# Shaping an antibody against a VbhA family antitoxin

The target is an antitoxin VbhA family protein from Deinococcus, possibly a single domain of it. Its binding site consists of helices and a connecting loop, with hydrophobic patches among polar and charged residues.

Target sequence: MTVALHGSTLPDTERQRRQKAVNTARASVRLEGFVLDEFVEGLYAQYVCGELELAEVVAQVQQYARRSA

Starting antibody Fv: VH: QVQLVQSGAEVKKPGSSVKVSCKASGGSFSNAIINWVRQAPGQGLEWMGGILPVYDQTNYAQKFQGRVTITADKSTSTAYMELSSLRSEDTAVYYCARRPLTLDPTIFAFDVWGQGTTVTVSS VL: QSVLTQPPSASGTPGQRVTISCSGSSSNIGGYHVNWYQQLPGTAPKLLIYDSNKRPSGVPDRFSGSKSGTSASLAISGLQSEDEADYYCAAVDSSLSGHVFGGGIKLTVL

Predicted complex (target, then binder):
């Protein structure tokens, strides 16, 4: 069983741009000695495939951070 | 706009500890890495460590490992740096600085700095 | 000593172009962007250049940055008296998993 990700409807150029942005963000955090967890990595995957826009990713990261406060 | 406001100057004796606060206003605290940088009199900038508040993850420069503790309180948007076993060479201005955690573009720079907190360690 | 190397001082006269250098290694400048900070006397550092050659809003276009190999340069054209400050280069360093700074360079405007 496979749930199709809506990211298949993004133009290839936009999906690739989003993947590069996510890869850059992950790499920068690791260079500074930090590691993203699976929840945030999941949000980044949804952004790349077009299920989330950047504003929603930011909002969900903020909500996630508040749960640990 | 985003501002970082630090606690006031401290005078400490050798062997004691100091805890400096850094309160973020005007922006999201959790979407940034908060770094601590110090500057001894007449000397350059020296990175001490940082915290990613969204995960409570810290990273310390090797020189300060074991003496520095960086924490964050997300409910008050405040980061703290505690330096223990103080020596006279720890006399410096201590800055907090923000590194935004953005996807577009990704920036490694410290775009906002606190005003600095002078810590004097003397007998 | 600082991980990134800068000369300790430089000078120029109003209207001149000055270039401030910063030398690093493959683990920092060679692989990653350089940032520049200006520190006016008695104040906190301020971001001047990010991503090696980009200016934040409010920084005049007479400030420009570049890098080549393991070295970076900050150029200031049309030098003005208010440019008298300390200038620091900075980068991430992959071997240290953290941030590194140059020792700073004091620019005097005569």
């Amino acid at each position: 069983m496979t749930v199709a990700l809506h990211g298949s409807t993004l133009p290839d150029t936009e999906r690739q741009r989003r993947q590069k942005a996510v890869n850059t963000a992950r790499a920068s955090v690791r260079l500074e000695g930090f590691v993203l967890d699976e929840f945030v990595e999941g949000l980044y995957a949804q952004y790349v495939c077009g299920e989330l826009e950047l504003a929603e990713v930011v909002a969900q990261v903020q909500q996630y951070a508040r749960r640990s406060a | 706009q985003v501002q970082l406001v630090q606690s006031g100057a401290e005078v400490k004796k050798p062997g004691s500890s100091v805890k400096v606060s850094c309160k973020a206003s005007g922006g999201s605290f959790s979407n940034a890495i908060i770094n601590w940088v110090r500057q001894a009199p007449g000397q350059g900038l020296e990175w001490m460590g940082g915290i990613l508040p969204v995960y409570d993850q810290t990273n310390y420069a090797q020189k300060f490992q074991g003496r520095v503790t960086i924490t964050a309180d997300k409910s008050t948007s405040t980061a703290y740096m505690e330096l223990s076993s103080l020596r006279s060479e720890d006399t410096a201005v201590y800055y907090c600085a923000r590194r935004p955690l953005t996807l577009d573009p990704t920036i490694f720079a410290f775009d906002v700095w606190g005003q600095g907190t002078t810590v004097t360690v003397s007998s | 000593q600082s991980v990134l190397t800068q000369p300790p001082s430089a000078s120029g006269t109003p209207g001149q172009r000055v270039t401030i250098s910063c030398s690093g290694s493959s683990s920092n400048i060679g692989g990653y962007h350089v940032n520049w900070y200006q520190q006016l006397p008695g104040t906190a550092p301020k971001l001047l250049i990010y991503d090696s050659n980009k200016r934040p809003s409010g920084v005049p276009d007479r400030f420009s940055g570049s890098k080549s190999g393991t070295s970076a340069s900050l150029a200031i054209s049309g030098l003005q008296s208010e440019d008298e400050a300390d200038y620091y280069c900075a980068a991430v360093d992959s071997s240290l998993s953290g941030h590194v700074f140059g020792g700073g360079i004091k620019l005097t405007v005569l």

HC and LC mark the antibody's heavy and light chain residues, numbered sequentially along each chain; unmarked residues belong to the target. All structures and binding changes here are computed by a model, not measured.

## Round 1: LC Tyr32 to Glu

What happens when an acid replaces this CDR-L1 aromatic? LC Tyr32 to Glu is predicted to strengthen binding, and the variant becomes the working design. The tyrosine rests against Leu31, which the glutamate only grazes. However, LC Val92 now meets Leu31 and HC Tyr55 hydrogen-bonds to Asp37, so the benefit may be indirect.

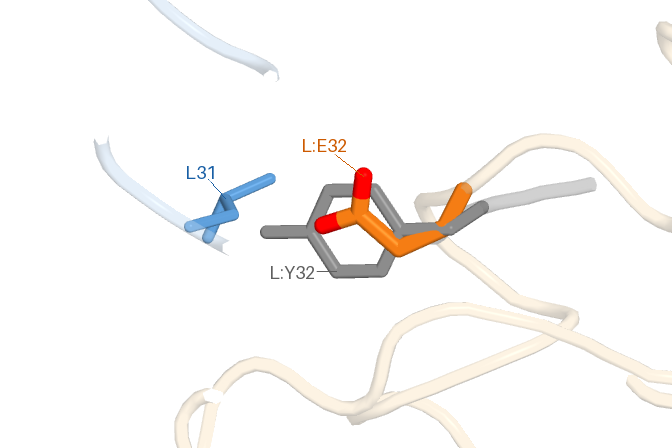
LC Tyr32 to Glu beside Leu31, with the old side chain gray, the new one orange and the target blue. Throughout, dashed lines are the polar contacts of just the one model drawn; the text follows the consensus of the predictions, so the two can differ.

## Round 2: HC Thr58 to Val and HC Leu103 to Tyr

How do a valine in CDR-H2 and a tyrosine in CDR-H3 fare together? Predicted binding is far weaker, and both are dropped. HC Thr58 only brushes Phe34, whereas HC Leu103 nestles among Val22, Tyr44, Tyr47 and Leu54. The variant cannot be placed reliably on the target. Tyrosine may crowd that pocket, but this round does not separate the mutations.

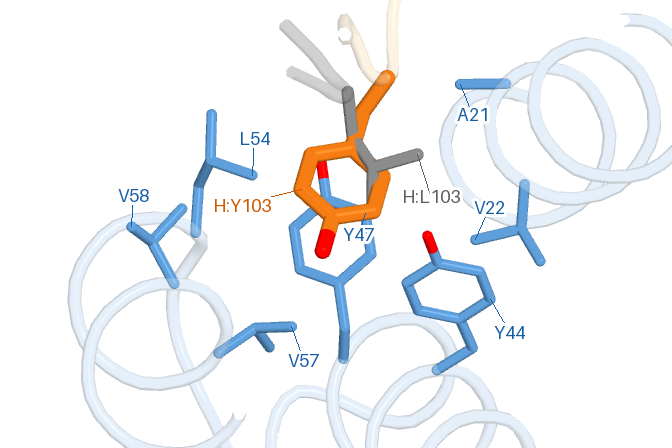
HC Leu103 to Tyr, with target residues including Val22, Tyr44, Tyr47 and Leu54.

## Round 3: HC Ile33 to Tyr

What does an aromatic ring do here in CDR-H1? HC Ile33 to Tyr is predicted to be strongly deleterious and is discarded. Isoleucine lies against Phe34 in the target's loop. With tyrosine, no dependable binding arrangement emerges, perhaps because the ring is too bulky.

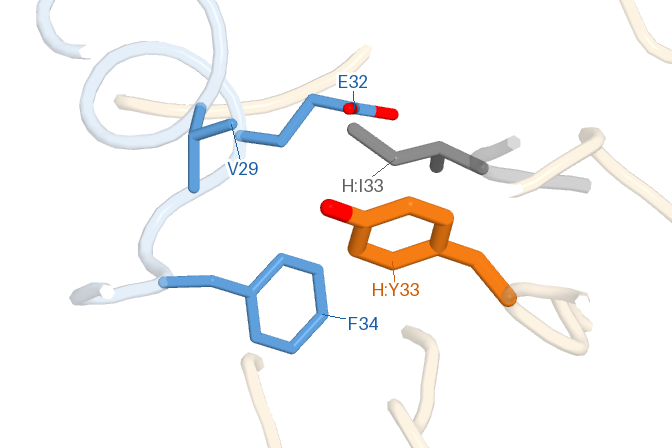
HC Ile33 to Tyr near Val29, Glu32 and Phe34.

## Round 4: HC Leu103 to Ser

What if this side chain becomes small and polar? HC Leu103 to Ser is predicted to weaken binding greatly, so leucine stays. The new contacts are uncertain, but serine would probably leave the hydrophobic space between Val22, Tyr44, Tyr47 and Leu54 unfilled.

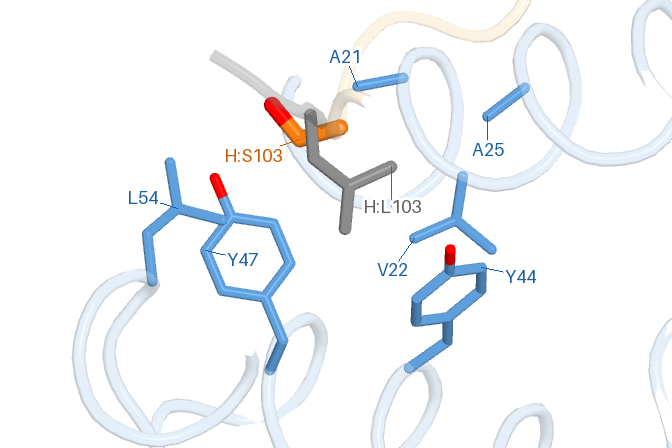
HC Leu103 to Ser, overlaid on the earlier design's pose, near Val22, Tyr44, Tyr47 and Leu54.

## Round 5: HC Leu103 to Phe

How does a larger hydrophobic residue compare? With HC Leu103 to Phe, predicted binding is much weaker, and the mutation is rejected. Leucine's well-defined pocket contacts give way to an unreliable model of the complex. The pocket seems to select for size and shape as well as hydrophobicity.

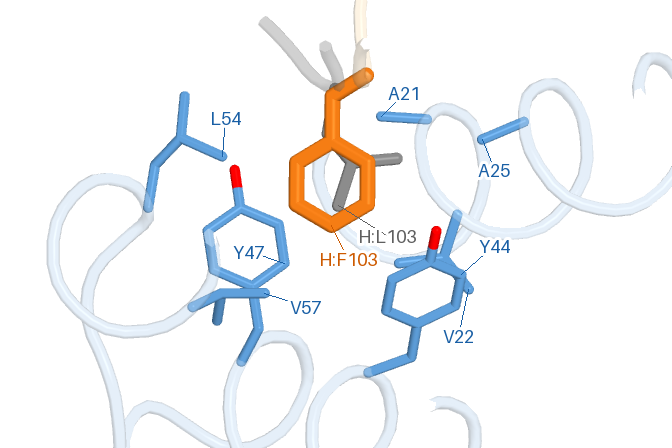
HC Leu103 to Phe among target residues including Val22, Tyr44, Tyr47 and Leu54.

## Round 6: LC Ser94 to Phe

What does a ring change in CDR-L3? LC Ser94 to Phe is predicted to be neutral and is not kept. Both side chains merely skim Leu31, suggesting a peripheral position where extra hydrophobic surface finds little to cover.

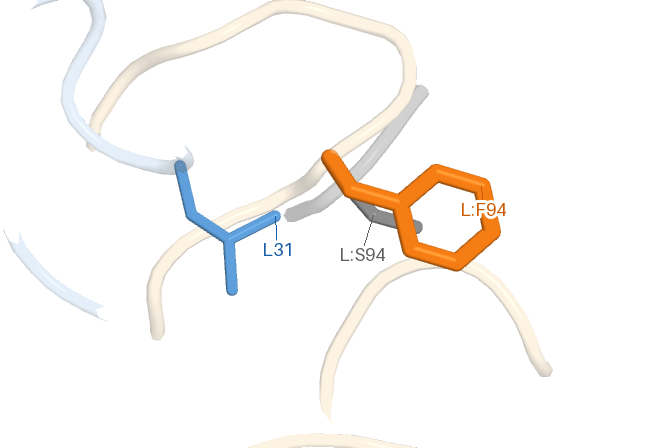
LC Ser94 to Phe beside Leu31.

## Round 7: HC Leu101 to Thr

What follows from a shorter, more polar residue here in CDR-H3? HC Leu101 to Thr is predicted to weaken binding and is set aside. Leucine makes glancing contact with Val29, and threonine with Tyr44. Such slight contacts do not explain the loss.

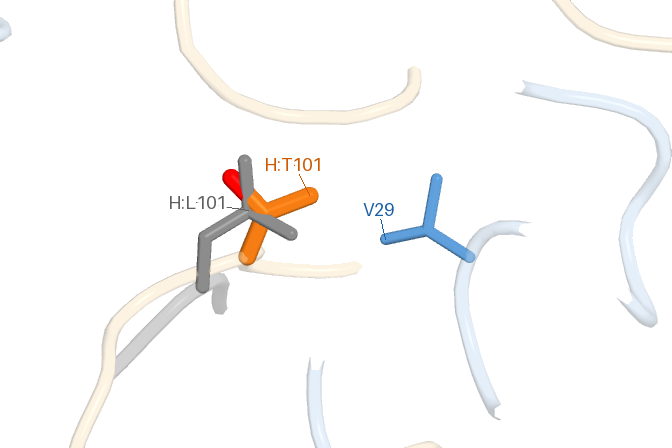
HC Leu101 to Thr beside Val29.

## Round 8: HC Pro53 to Val and LC His33 to Tyr

What comes of changing CDR-H2 and CDR-L1 together? The pair is predicted to be beneficial, and both join the working design. Neither original residue contacts the target consistently, nor does the new valine, and the tyrosine just reaches Thr24. Elsewhere, HC Asn31 gains contact with Val61, and HC Val54 shifts from Ala65 to Val61. Removing proline may let CDR-H2 resettle, but neither mutation can be credited alone.

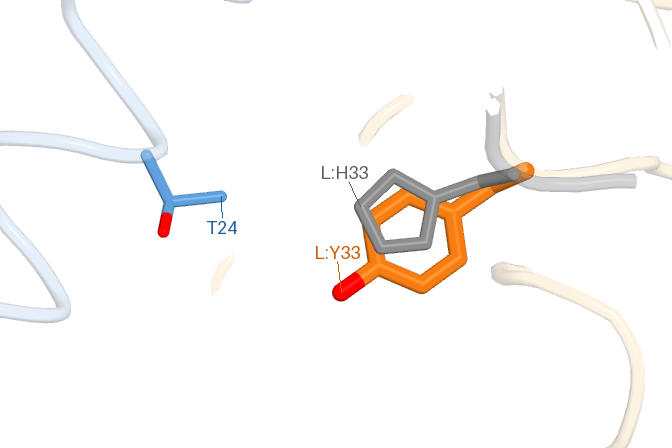
LC His33 to Tyr beside Thr24.

## Round 9: HC Tyr55 to Asp

What happens when a small acid replaces this CDR-H2 ring? Predicted binding is far stronger with HC Tyr55 to Asp, which is carried forward. Tyrosine contacts Leu36, Asp37, Val40 and Tyr64 and hydrogen-bonds to Asp37. Aspartate gives these up and sits near the negative Asp37, normally an unfavorable pairing.

Meanwhile, HC Val54 reaches Val40, and HC Asn31 settles against Val58 and hydrogen-bonds to its backbone. Removing the ring may let these residues fit closely enough to outweigh the repulsion.

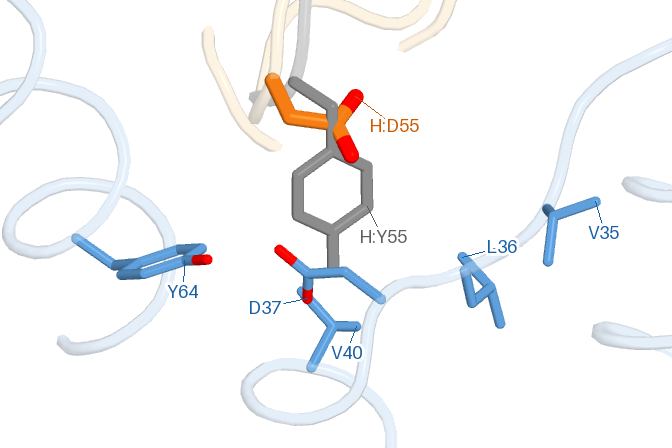
HC Tyr55 to Asp near Val35, Leu36, Asp37, Val40 and Tyr64.

## Round 10: HC Phe108 to Gln and LC Val92 to Asp

How do polar replacements fare at these hydrophobic positions? Together they are predicted to be deleterious, and neither is kept. HC Phe108 covers Thr24, Ala25 and Ser28; glutamine hydrogen-bonds to Ser28 but loses Ala25. LC Asp92 retains valine's contact with Leu31 while bringing negative charge near Glu32. Reduced packing, repulsion or both could be responsible.

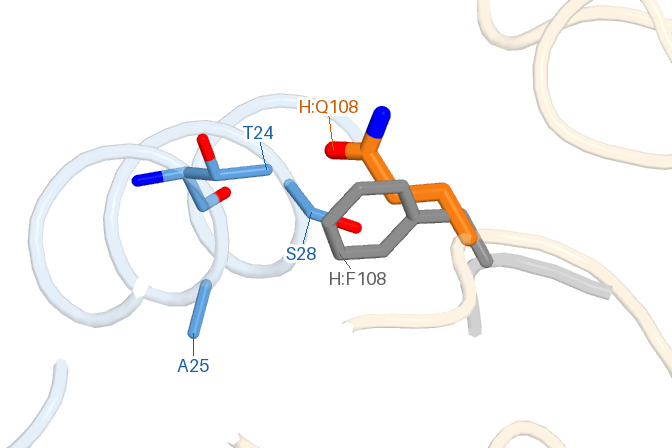
HC Phe108 to Gln near Thr24, Ala25 and Ser28.

## Round 11: HC Leu101 to Ser and HC Leu103 to Met

What if both CDR-H3 leucines change? Predicted binding is weaker, so both leucines remain. Serine trades faint contacts with Val29 and Tyr44 for a hydrogen bond from its backbone to Tyr44. Flexible methionine keeps the pocket contacts and adds Ala21, which HC Thr106 loses. Round 7 suggests that losing HC Leu101 contributes, but methionine's own effect is unresolved.

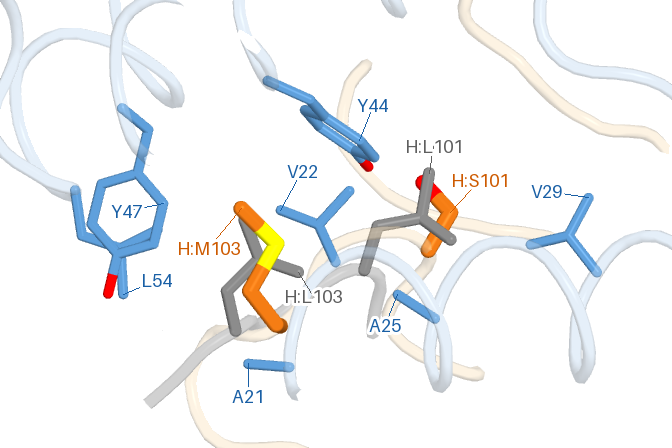
HC Leu101 to Ser and HC Leu103 to Met near Ala21, Val22, Val29, Tyr44, Tyr47 and Leu54.

## Round 12: LC Ser97 to Val

What does a small hydrophobic residue do here in CDR-L3? LC Ser97 to Val leaves predicted binding about the same and is not adopted. Serine lightly brushes Leu31, Glu32 and Gly33. Valine sits more firmly against Leu31, and LC Gly98 gains a backbone hydrogen bond to that residue, yet the added contacts bring no clear advantage.

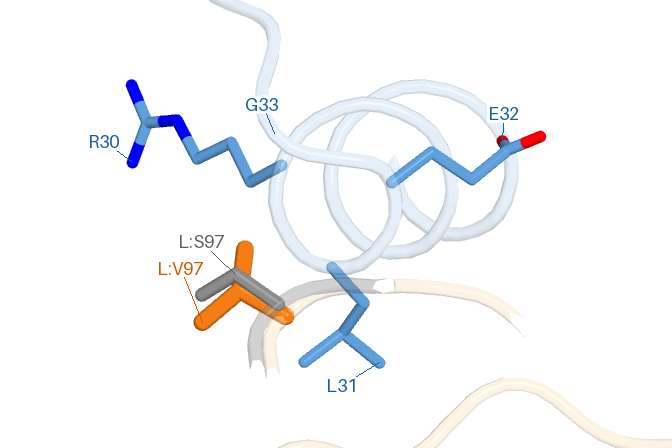
LC Ser97 to Val near Arg30, Leu31, Glu32 and Gly33.

## Round 13: HC Val54 to Met

How does a longer side chain fare in CDR-H2? HC Val54 to Met is predicted to weaken binding, so valine stays. Methionine keeps contact with Val40 and Val61 and its backbone hydrogen-bonds to Ser68, but it loses Tyr64. HC Asn31 also lets go of Val58, suggesting that the extra length disturbs the surrounding fit.

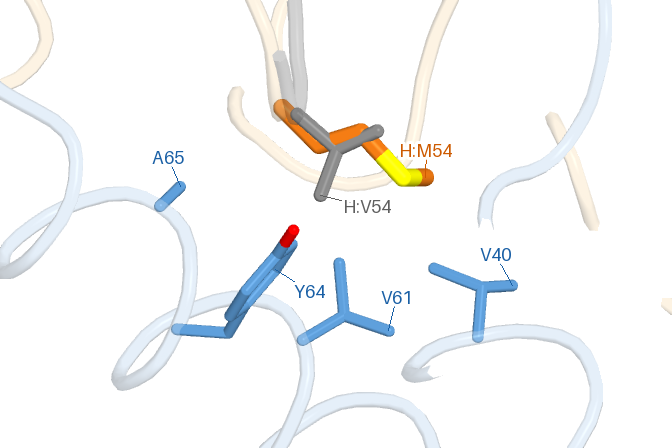
HC Val54 to Met near Val40, Val61, Tyr64 and Ala65.

## Round 14: HC Ile33 to Tyr

How does this mutation behave in the updated working design? HC Ile33 to Tyr is again predicted to be strongly deleterious and is dropped. Tyrosine meets Phe34 as isoleucine does, but HC Val54 loses Val40 and HC Thr106 loses Ala21. Accommodating the ring may displace other parts of the interface.

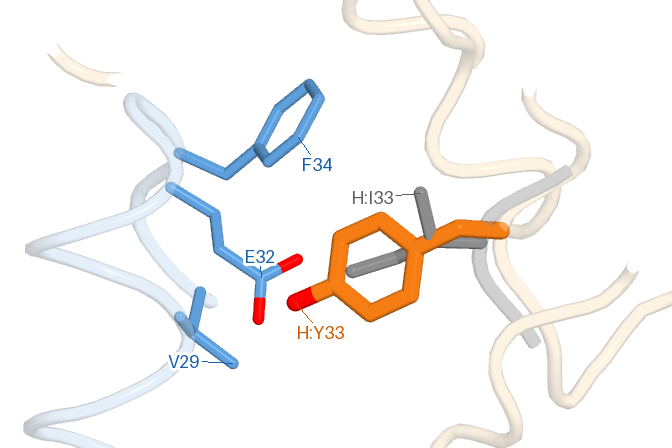
HC Ile33 to Tyr with Val29, Glu32 and Phe34.

## Round 15: HC Asn31 to Ile and LC Glu32 to Tyr

What happens when a CDR-H1 isoleucine accompanies the original CDR-L1 tyrosine? Predicted binding is weaker, and the working design stands. Isoleucine preserves contact with Val58 and Val61 but cannot make asparagine's hydrogen bond to the Val58 backbone. Either residue at LC position 32 lies against Leu31. The lost bond and the reversal of round 1 could each contribute.

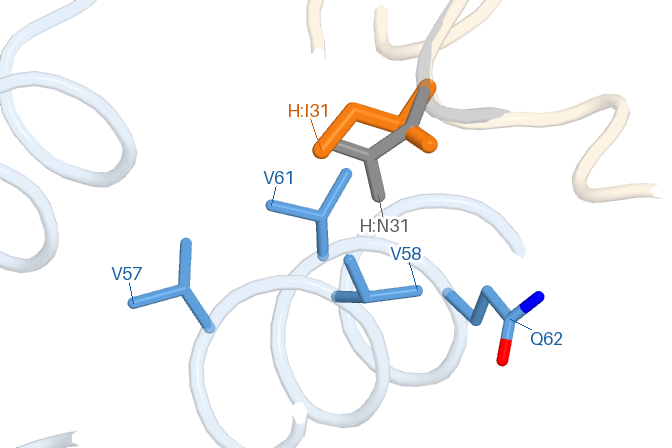
HC Asn31 to Ile near Val57, Val58, Val61 and Gln62.

## The resulting design

The best design combines LC Tyr32 to Glu, LC His33 to Tyr, HC Pro53 to Val and HC Tyr55 to Asp. Its predicted binding is far stronger than the starting antibody's, and its interface is modelled with confidence.

Final sequence: VH: QVQLVQSGAEVKKPGSSVKVSCKASGGSFSNAIINWVRQAPGQGLEWMGGILVVDDQTNYAQKFQGRVTITADKSTSTAYMELSSLRSEDTAVYYCARRPLTLDPTIFAFDVWGQGTTVTVSS VL: QSVLTQPPSASGTPGQRVTISCSGSSSNIGGEYVNWYQQLPGTAPKLLIYDSNKRPSGVPDRFSGSKSGTSASLAISGLQSEDEADYYCAAVDSSLSGHVFGGGIKLTVL

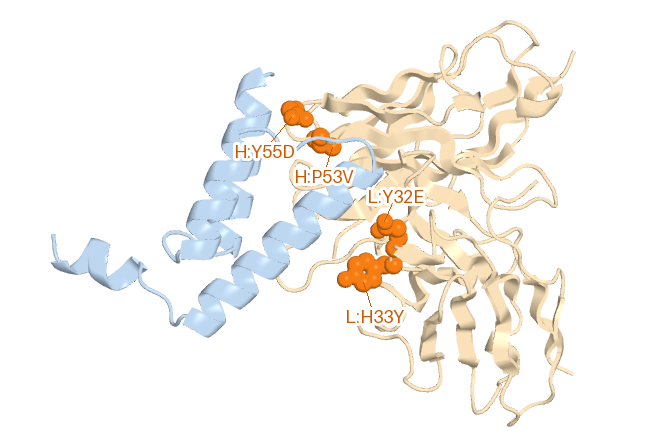
The final complex, with the target pale blue, the antibody pale orange and the changed side chains as orange spheres.

## What this target wants from a binder

The predictions favor moderately sized aliphatic residues at the hydrophobic patches: HC Leu103 among Val22, Tyr44, Tyr47 and Leu54; HC Ile33 and HC Leu52 against Phe34; and HC Val54 against Val40, Val61 and Tyr64. They also favor keeping HC Leu101 and, on evidence from a paired change, hydrophobic HC Phe108 and LC Val92.

Polar contacts complete the modelled interface. HC Arg99 and HC Asp104 form salt bridges with Glu32 and Arg17, respectively, while HC Asn31, HC Gln57 and HC Asn59 hydrogen-bond to the target's backbone, though none is tested alone. Aspartate at HC position 55 and glutamate at LC position 32 are favored over tyrosine, possibly because other residues then fit better.

The predictions argue against aromatics or serine at HC position 103, tyrosine at HC position 33 and methionine at HC position 54. Extra hydrophobic bulk at LC positions 94 and 97 offers no computed gain.